Mutating a helical minibinder against Wag31

The target was the cell wall synthesis protein Wag31 from Saccharomonospora, possibly a single domain of it: MSFTAEDIREIHFDNAPLGRRGYAKAEVDAFVTRIAETLEGEDDLTAAEVHHVQFGRPLLGRRGYDEQQVDEFLDAVEEQLANSNPLGRVPTRTRVHES

The starting design was a 94-residue minibinder: STKYLVDQFEYNLQQMLQIIEQVKQGKASPNYEQDYEEVLLVLIYYKEQLRVLEAAGLMSEEKEQFKQLKEQYARAESEYEALKAKLKKLKNNQ

In silico complex, binder last:
Amino acid sequence: MSFTAEDIREIHFDNAPLGRRGYAKAEVDAFVTRIAETLEGEDDLTAAEVHHVQFGRPLLGRRGYDEQQVDEFLDAVEEQLANSNPLGRVPTRTRVHES
Amino acid sequence: STKYLVDQFEYNLQQMLQIIEQVKQGKASPNYEQDYEEVLLVLIYYKEQLRVLEAAGLMSEEKEQFKQLKEQYARAESEYEALKAKLKKLKNNQ
């Protein structure tokens, strides 16, 4: 199932479980915004860039986002970007929507 | 400088394209996936540096060149992934 930019902007991640620090929330939030902007044509993230993104840890005493939830989301985004419209494809003249 | 970063991006993009061509011709080194990954990480780094400069209004003469290079880069990455998928199918069908 493909994400829309609106889906991306409304995504929710739980706090990391006890004993794990998780990913720094500000860094994840900034990257999620870039994903939404890419889906709107306002940014140019590629699947490879999503694959290689790294996030820092939150400051001591703060809880970050659940790493597994973020990773699973990013894996889905990566797959969508890889499949949807790579610049190297030559589209057919007309696309037919199936109803 | 902006010119330096664009030149570095272009140089590494040429290395990526060379690896892709060698794979297509069956001439790639056994370590081509690692070689590709290393070049890709350098490209990601320079693309990010140039994105920051562009957003700050510090890119004027190089703007069109960077746009063209970004399009080539995205196309190359897509071609490589398609090539890998094709090669994986051939290996699985042996």
């Amino acid at each position: 199932m493909s994400f829309t930019a609106e889906d991306i902007r409304e995504i929710h991640f739980d706090n990391a479980p006890l004993g794990r620090r998780g990913y720094a929330k500000a860094e994840v939030d900034a990257f999620v915004t870039r994903i939404a902007e890419t889906l709107e044509g306002e940014d140019d993230l590629t699947a490879a860039e999503v694959h290689h993104v790294q996030f820092g840890r939150p400051l001591l005493g703060r809880r970050g986002y659940d790493e597994q939830q973020v990773d699973e989301f990013l894996d889905a985004v990566e797959e969508q970007l890889a499949n949807s419209n790579p610049l190297g494809r030559v589209p057919t003249r007309t696309r037919v929507h199936e109803s | 400088s902006t010119k330096y970063l664009v030149d570095q991006f272009e140089y590494n993009l040429q290395q990526m394209l060379q690896i892709i061509e060698q794979v297509k011709q069956g001439k790639a080194s056994p370590n081509y996936e690692q070689d590709y990954e290393e070049v890709l990480l350098v490209l990601i780094y320079y693309k990010e540096q140039l994105r920051v400069l562009e957003a700050a209004g510090l890119m004027s003469e190089e703007k069109e060149q960077f746009k063209q290079l970004k399009e080539q880069y995205a196309r190359a990455e897509s071609e490589y992934e398609a090539l890998k998928a094709k090669l994986k199918k051939l290996k699985n069908n042996q």

Target and binder were modeled together, so every structure and binding outcome here is a prediction rather than a measurement.

The site was polar, comprising target R34, A48, E49 and H52 in helices and D44 in a loop. On binder helix 2, E37 hydrogen-bonded to target H52, while L40, L41 and I44 covered the patch formed by target A48, E49 and H52. Binder K47 formed salt bridges with target D44 and E49. Binder E48 paired with target R34, against which binder R51 also rested despite their like charges. On helix 3, binder K70 paired with target D44, and Y73 hydrogen-bonded to target E49.

Step 1 combined K70R, S78D and A85K on helix 3 and was expected to reduce affinity. Binder K70 had lain against target D44 in a salt bridge, S78 had grazed target P86, and A85 had lacked a steady partner. The variant could not be placed reliably, leaving no new contacts to interpret and no single mutation to blame. The starting design remained the current lead.

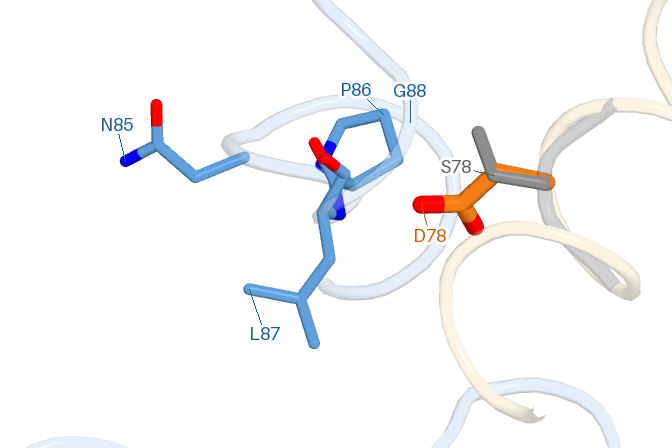
S78D overlaid on the earlier pose near target N85, P86, L87 and G88, with the old side chain gray, the new one orange and target residues blue. These views use one predicted model apiece and draw its polar contacts as dashes; the description keeps to bonds found in a majority of the models.

Step 2 introduced L40I, E77S and A85K, which together were expected to enhance affinity. Binder L40 had rested on target A48, whereas I40 only brushed A48 and H52. Binder E77 had skimmed target A48, but S77 settled against target T46, and K85 just reached target N83. Removing a carboxylate near an acidic surface may have helped, although that change was not isolated. All three mutations were carried forward.

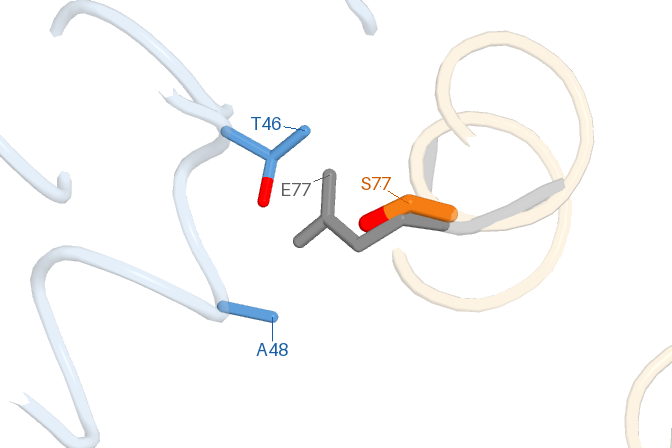
E77S beside target T46 and A48, with the old binder overlaid on the new pose.

In step 3, L90K was expected to reduce affinity sharply. Binder L90, late in helix 3, had made no lasting target contact, yet the variant had no dependable pose. The contacts did not explain this; exchanging leucine for a charged residue may have disturbed the binder's own packing. Leucine stayed.

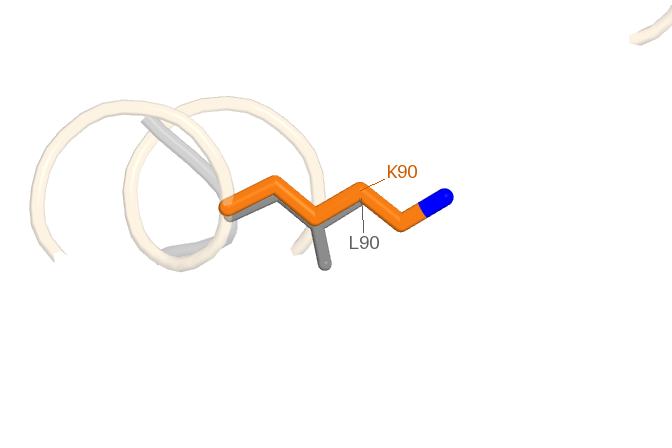
L90K overlaid on the earlier pose, with no target residue close enough to draw.

Step 4 tried E37W, K70L and K85R, a set expected to reduce affinity greatly. Binder E37 had hydrogen-bonded to target H52, K70 had paired with target D44, and K85 had lightly touched target N83. The new binding arrangement was uncertain. Leucine cannot form a salt bridge, and tryptophan replaces a carboxylate with a bulky ring, so either change could have contributed. The set was dropped.

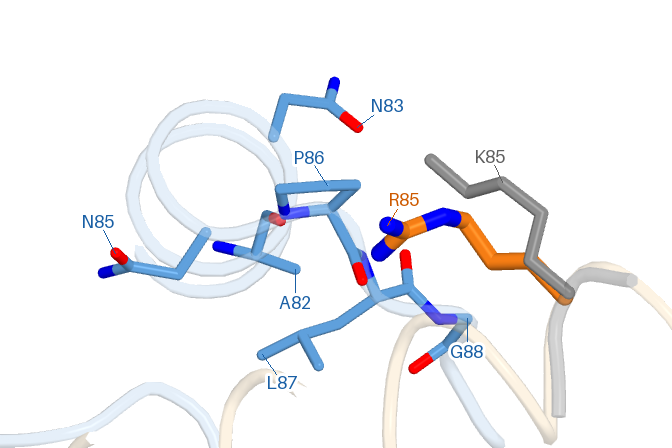
K85R overlaid on the earlier pose near target A82, N83 and N85 through G88.

Step 5 made K70R alone, and this was expected to enhance affinity greatly. Binder R70 kept the salt bridge to target D44, gave up lysine's packing against it, and came near the positive target R34. Arginine's broad guanidinium group may suit this acidic loop better than lysine's amine, though the contacts alone did not account for so large a gain. This variant became the current lead.

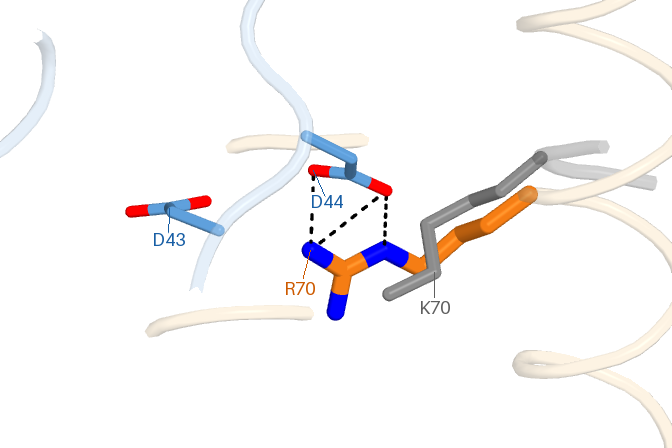
K70R beside target D43 and D44.

For step 6, E37R, L41H and A82T were expected to reduce affinity severely. Binder E37 and L41 had both engaged target H52, by hydrogen bonding and packing respectively, while binder A82 had no regular partner. No trustworthy pose emerged. Changing both the polar and the nonpolar neighbor of that histidine was a plausible cause, and none of the mutations was kept.

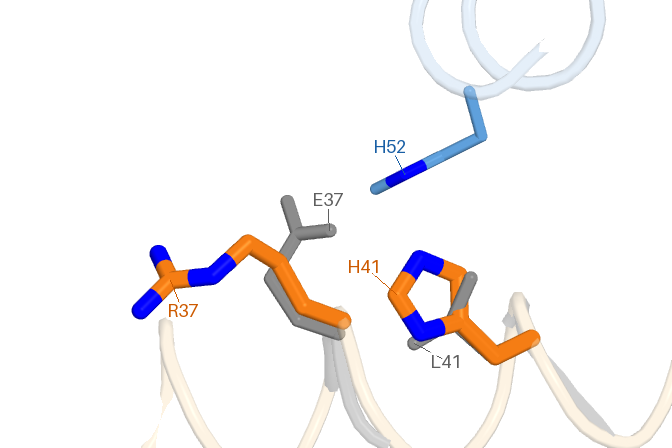
E37R and L41H overlaid on the earlier pose beside target H52.

K88D, in step 7, was expected to reduce affinity. Neither side chain at this helix 3 position held a steady target contact. Elsewhere binder E37 gained packing against target H52, which did not explain a loss. The charge reversal may have been unfavorable near an acidic target, and K88 was retained.

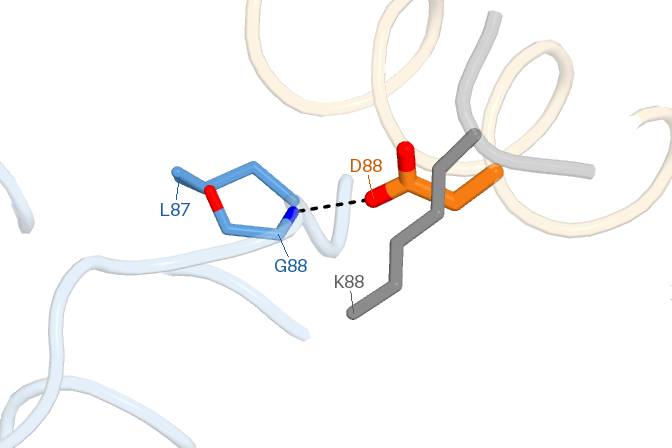
K88D near target L87 and G88.

Step 8 brought together L41A, I44F and E81H and was expected to reduce affinity by a wide margin. Binder A41 lost leucine's contact with target H52, and F44 lay against target L45 and E49 instead of E49 and H52. Binder H81 still met target A82 and added hydrogen bonds and packing with target E78 and E79.

The pose shifted too. Binder I40 closed onto target A48 and H52, and K47 onto target D44, while R51 and S77 lost their packing against target R34 and T46. The added contacts apparently did not make up for the disturbed ones, and the current lead stood.

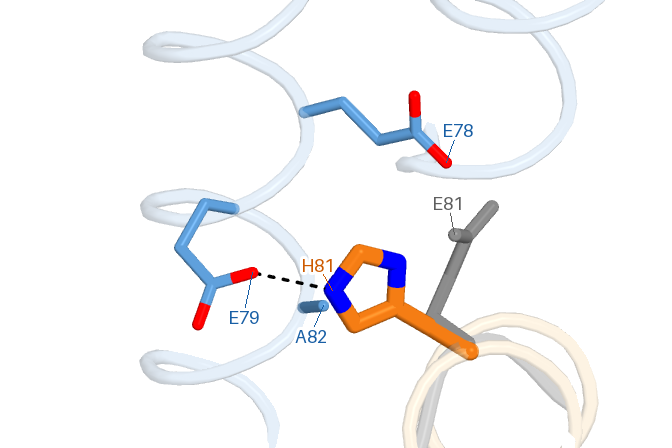
E81H beside target E78, E79 and A82, with the old binder overlaid on the new pose.

Step 9 tested K84Q, which was expected to reduce affinity and was set aside. This helix 3 position had no persistent target contact before or after, so the interface offered no direct explanation. As with K88D, losing positive charge may have weakened longer-range attraction.

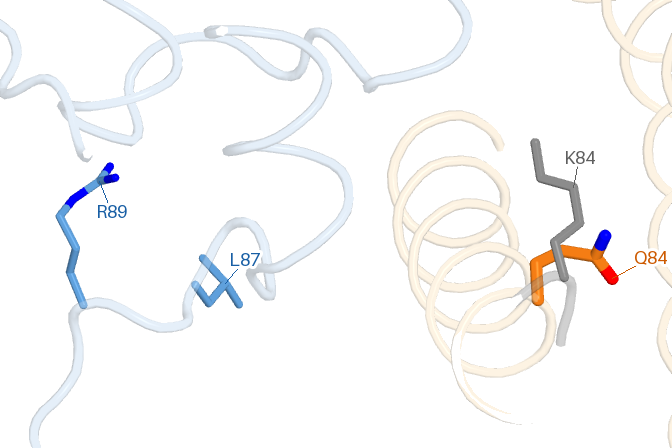
K84Q near target L87 and R89.

In step 10, I44Y was expected to reduce affinity drastically. Binder I44 had fitted against target E49 and H52, whereas the tyrosine variant could not be positioned with confidence. A large aromatic ring probably fitted poorly here, a reading consistent with step 8, although phenylalanine had come with other mutations. Isoleucine was kept.

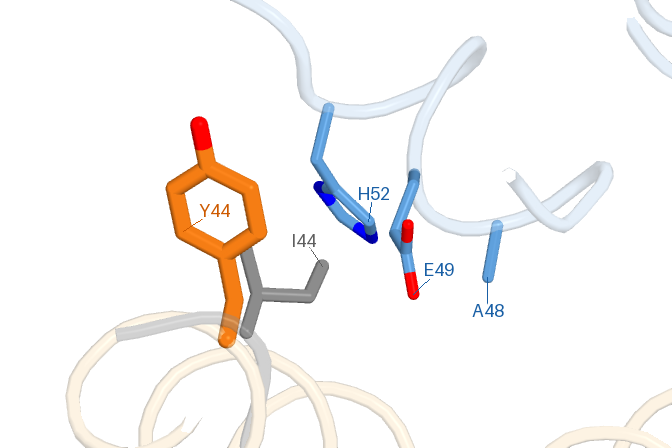
I44Y overlaid on the earlier pose beside target A48, E49 and H52.

Step 11 combined K47M, A82Q and K84M, which were expected to reduce affinity greatly. Binder K47 had formed salt bridges with target D44 and E49, hydrogen-bonded to the D44 backbone and leaned on E49; binder A82 and K84 had no stable partners. The variant gave no reliable pose and was discarded. Methionine lacks lysine's charged amine, making K47M a likely contributor, but step 9 had shown that position 84 could matter too.

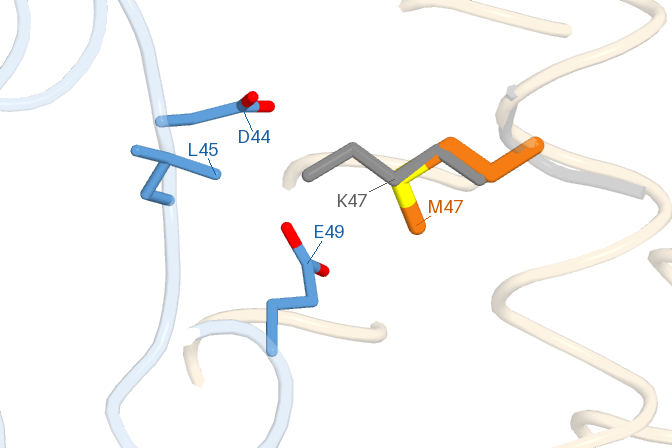
K47M overlaid on the earlier pose beside target D44, L45 and E49.

E37D, R70T and E81I followed in step 12 and were expected to reduce affinity steeply. Binder E37 had hydrogen-bonded to target H52, R70 had paired with target D44, and E81 had rested on target A82. The new placement was unresolved. Aspartate's shorter reach and threonine's lack of charge were possible causes, inseparable from the change at position 81. The current lead was unchanged.

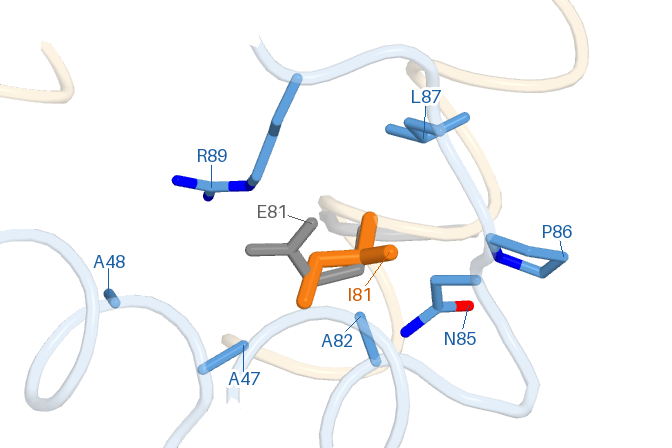
E81I overlaid on the earlier pose near target residues including A47, A48 and A82.

Step 13 made D7E, V42K and S78D, one on each helix, and was expected to enhance affinity. Binder S78 had grazed target N85, but D78 had no steady contact, nor did positions 7 and 42 in either form. Their contacts therefore left the gain unexplained, and all three entered the current lead. It now held every mutation rejected in step 1, suggesting that their effect depended on the surrounding sequence.

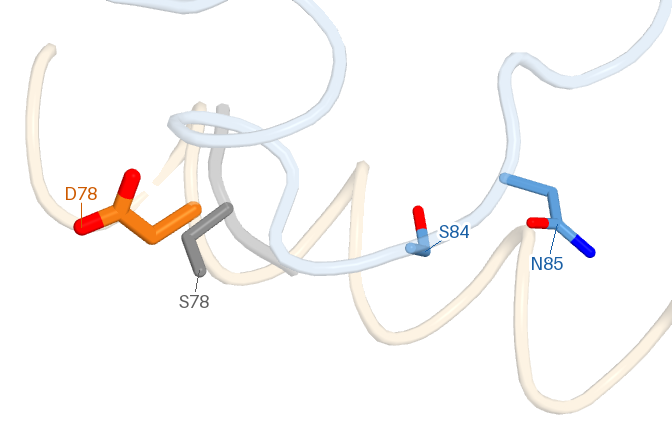
S78D near target S84 and N85.

The reversion R70K, in step 14, was expected to reduce affinity. In the current lead, binder R70 formed salt bridges with target D43 and D44, whereas K70 reached only D44. Lysine avoided the close approach to target R34, but broader engagement of the acidic loop seemed to matter more. Arginine stayed, in agreement with step 5.

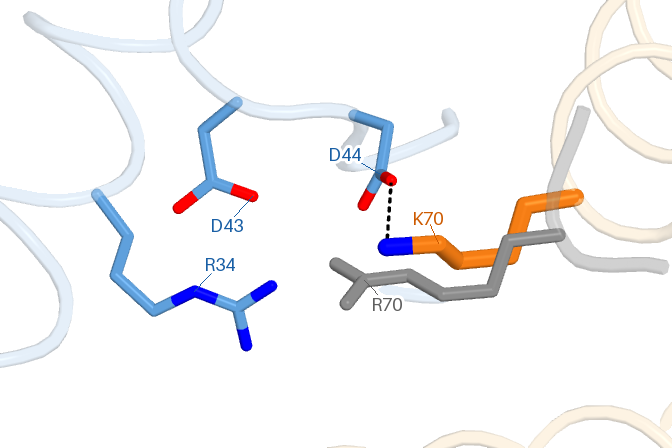
R70K beside target R34, D43 and D44.

Step 15 introduced Y73H, which was expected to leave affinity about the same. Binder Y73 had lain against target T46 and E49 and hydrogen-bonded to E49, while the smaller H73 only brushed both. Those tyrosine contacts may have contributed little overall, perhaps because an exposed hydrogen bond competes with water. The mutation was not adopted.

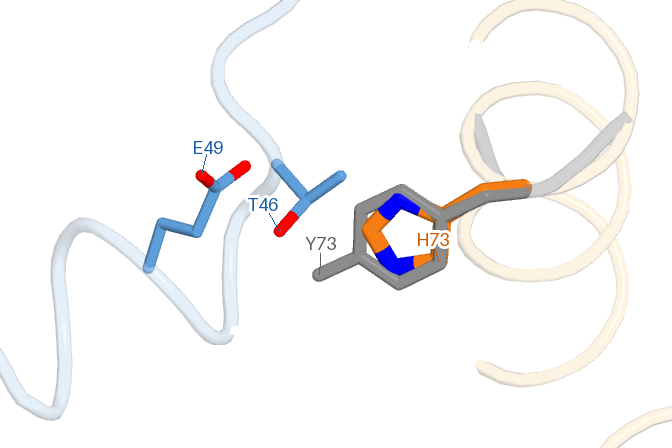
Y73H beside target T46 and E49, with the old binder overlaid on the new pose.

In step 16, I40L, I44L and R70E were expected to reduce affinity greatly. Binder I40 had lightly touched target A48 and H52, I44 had sat against target E49 and H52, and R70 had paired with target D43 and D44. No convincing pose was found, and the set was rejected. Glutamate would probably be repelled by those aspartates, though the altered branching at positions 40 and 44 could also have contributed.

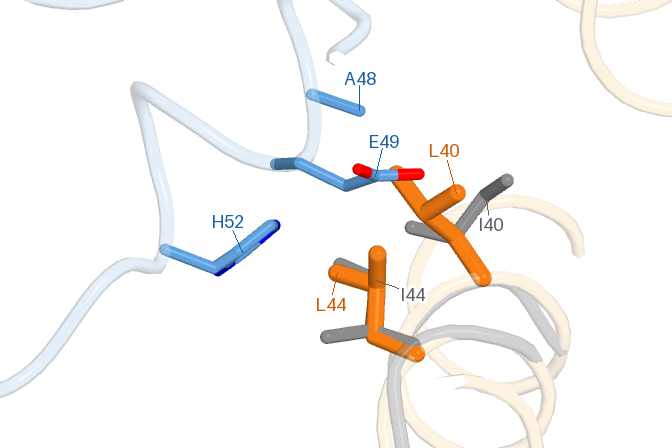
I44L and I40L overlaid on the earlier pose beside target A48, E49 and H52.

The best design was the one from step 13, carrying D7E, L40I, V42K, K70R, E77S, S78D and A85K: STKYLVEQFEYNLQQMLQIIEQVKQGKASPNYEQDYEEVILKLIYYKEQLRVLEAAGLMSEEKEQFKQLREQYARASDEYEALKKKLKKLKNNQ

Its interface was modeled with confidence, and its mutations together were expected to enhance affinity greatly over the start.

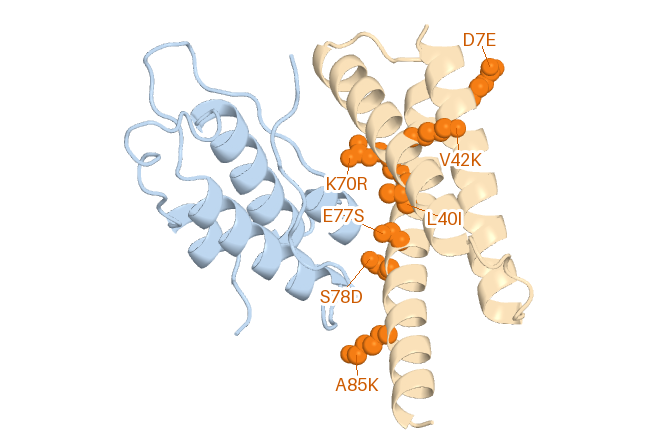
The whole final complex, with the target pale blue, the binder pale orange and side chains that differ from the start as orange spheres.

Against this target, the predictions favored positive side chains facing D43, D44 and E49. The clearest case was arginine at binder position 70, which beat lysine as a single change in both directions. Lysine at 47 also appeared well suited, though it was only replaced alongside other residues. Around target H52, the favored arrangement was binder E37 for hydrogen bonding, with aliphatic L41 and I44 for packing; of these, only position 44 was tested alone. Binder S77 against target T46, E81 against target A47 and A82, and R51 against target R34 rounded out the interface, while position 73 accepted tyrosine or histidine.

The predictions argued against aromatic bulk at binder position 44, and against combinations that removed positive charge at 47 or 70 or replaced the partners of target H52. They also favored keeping binder K84, K88 and L90, so a position without a steady target contact should not be assumed free to change.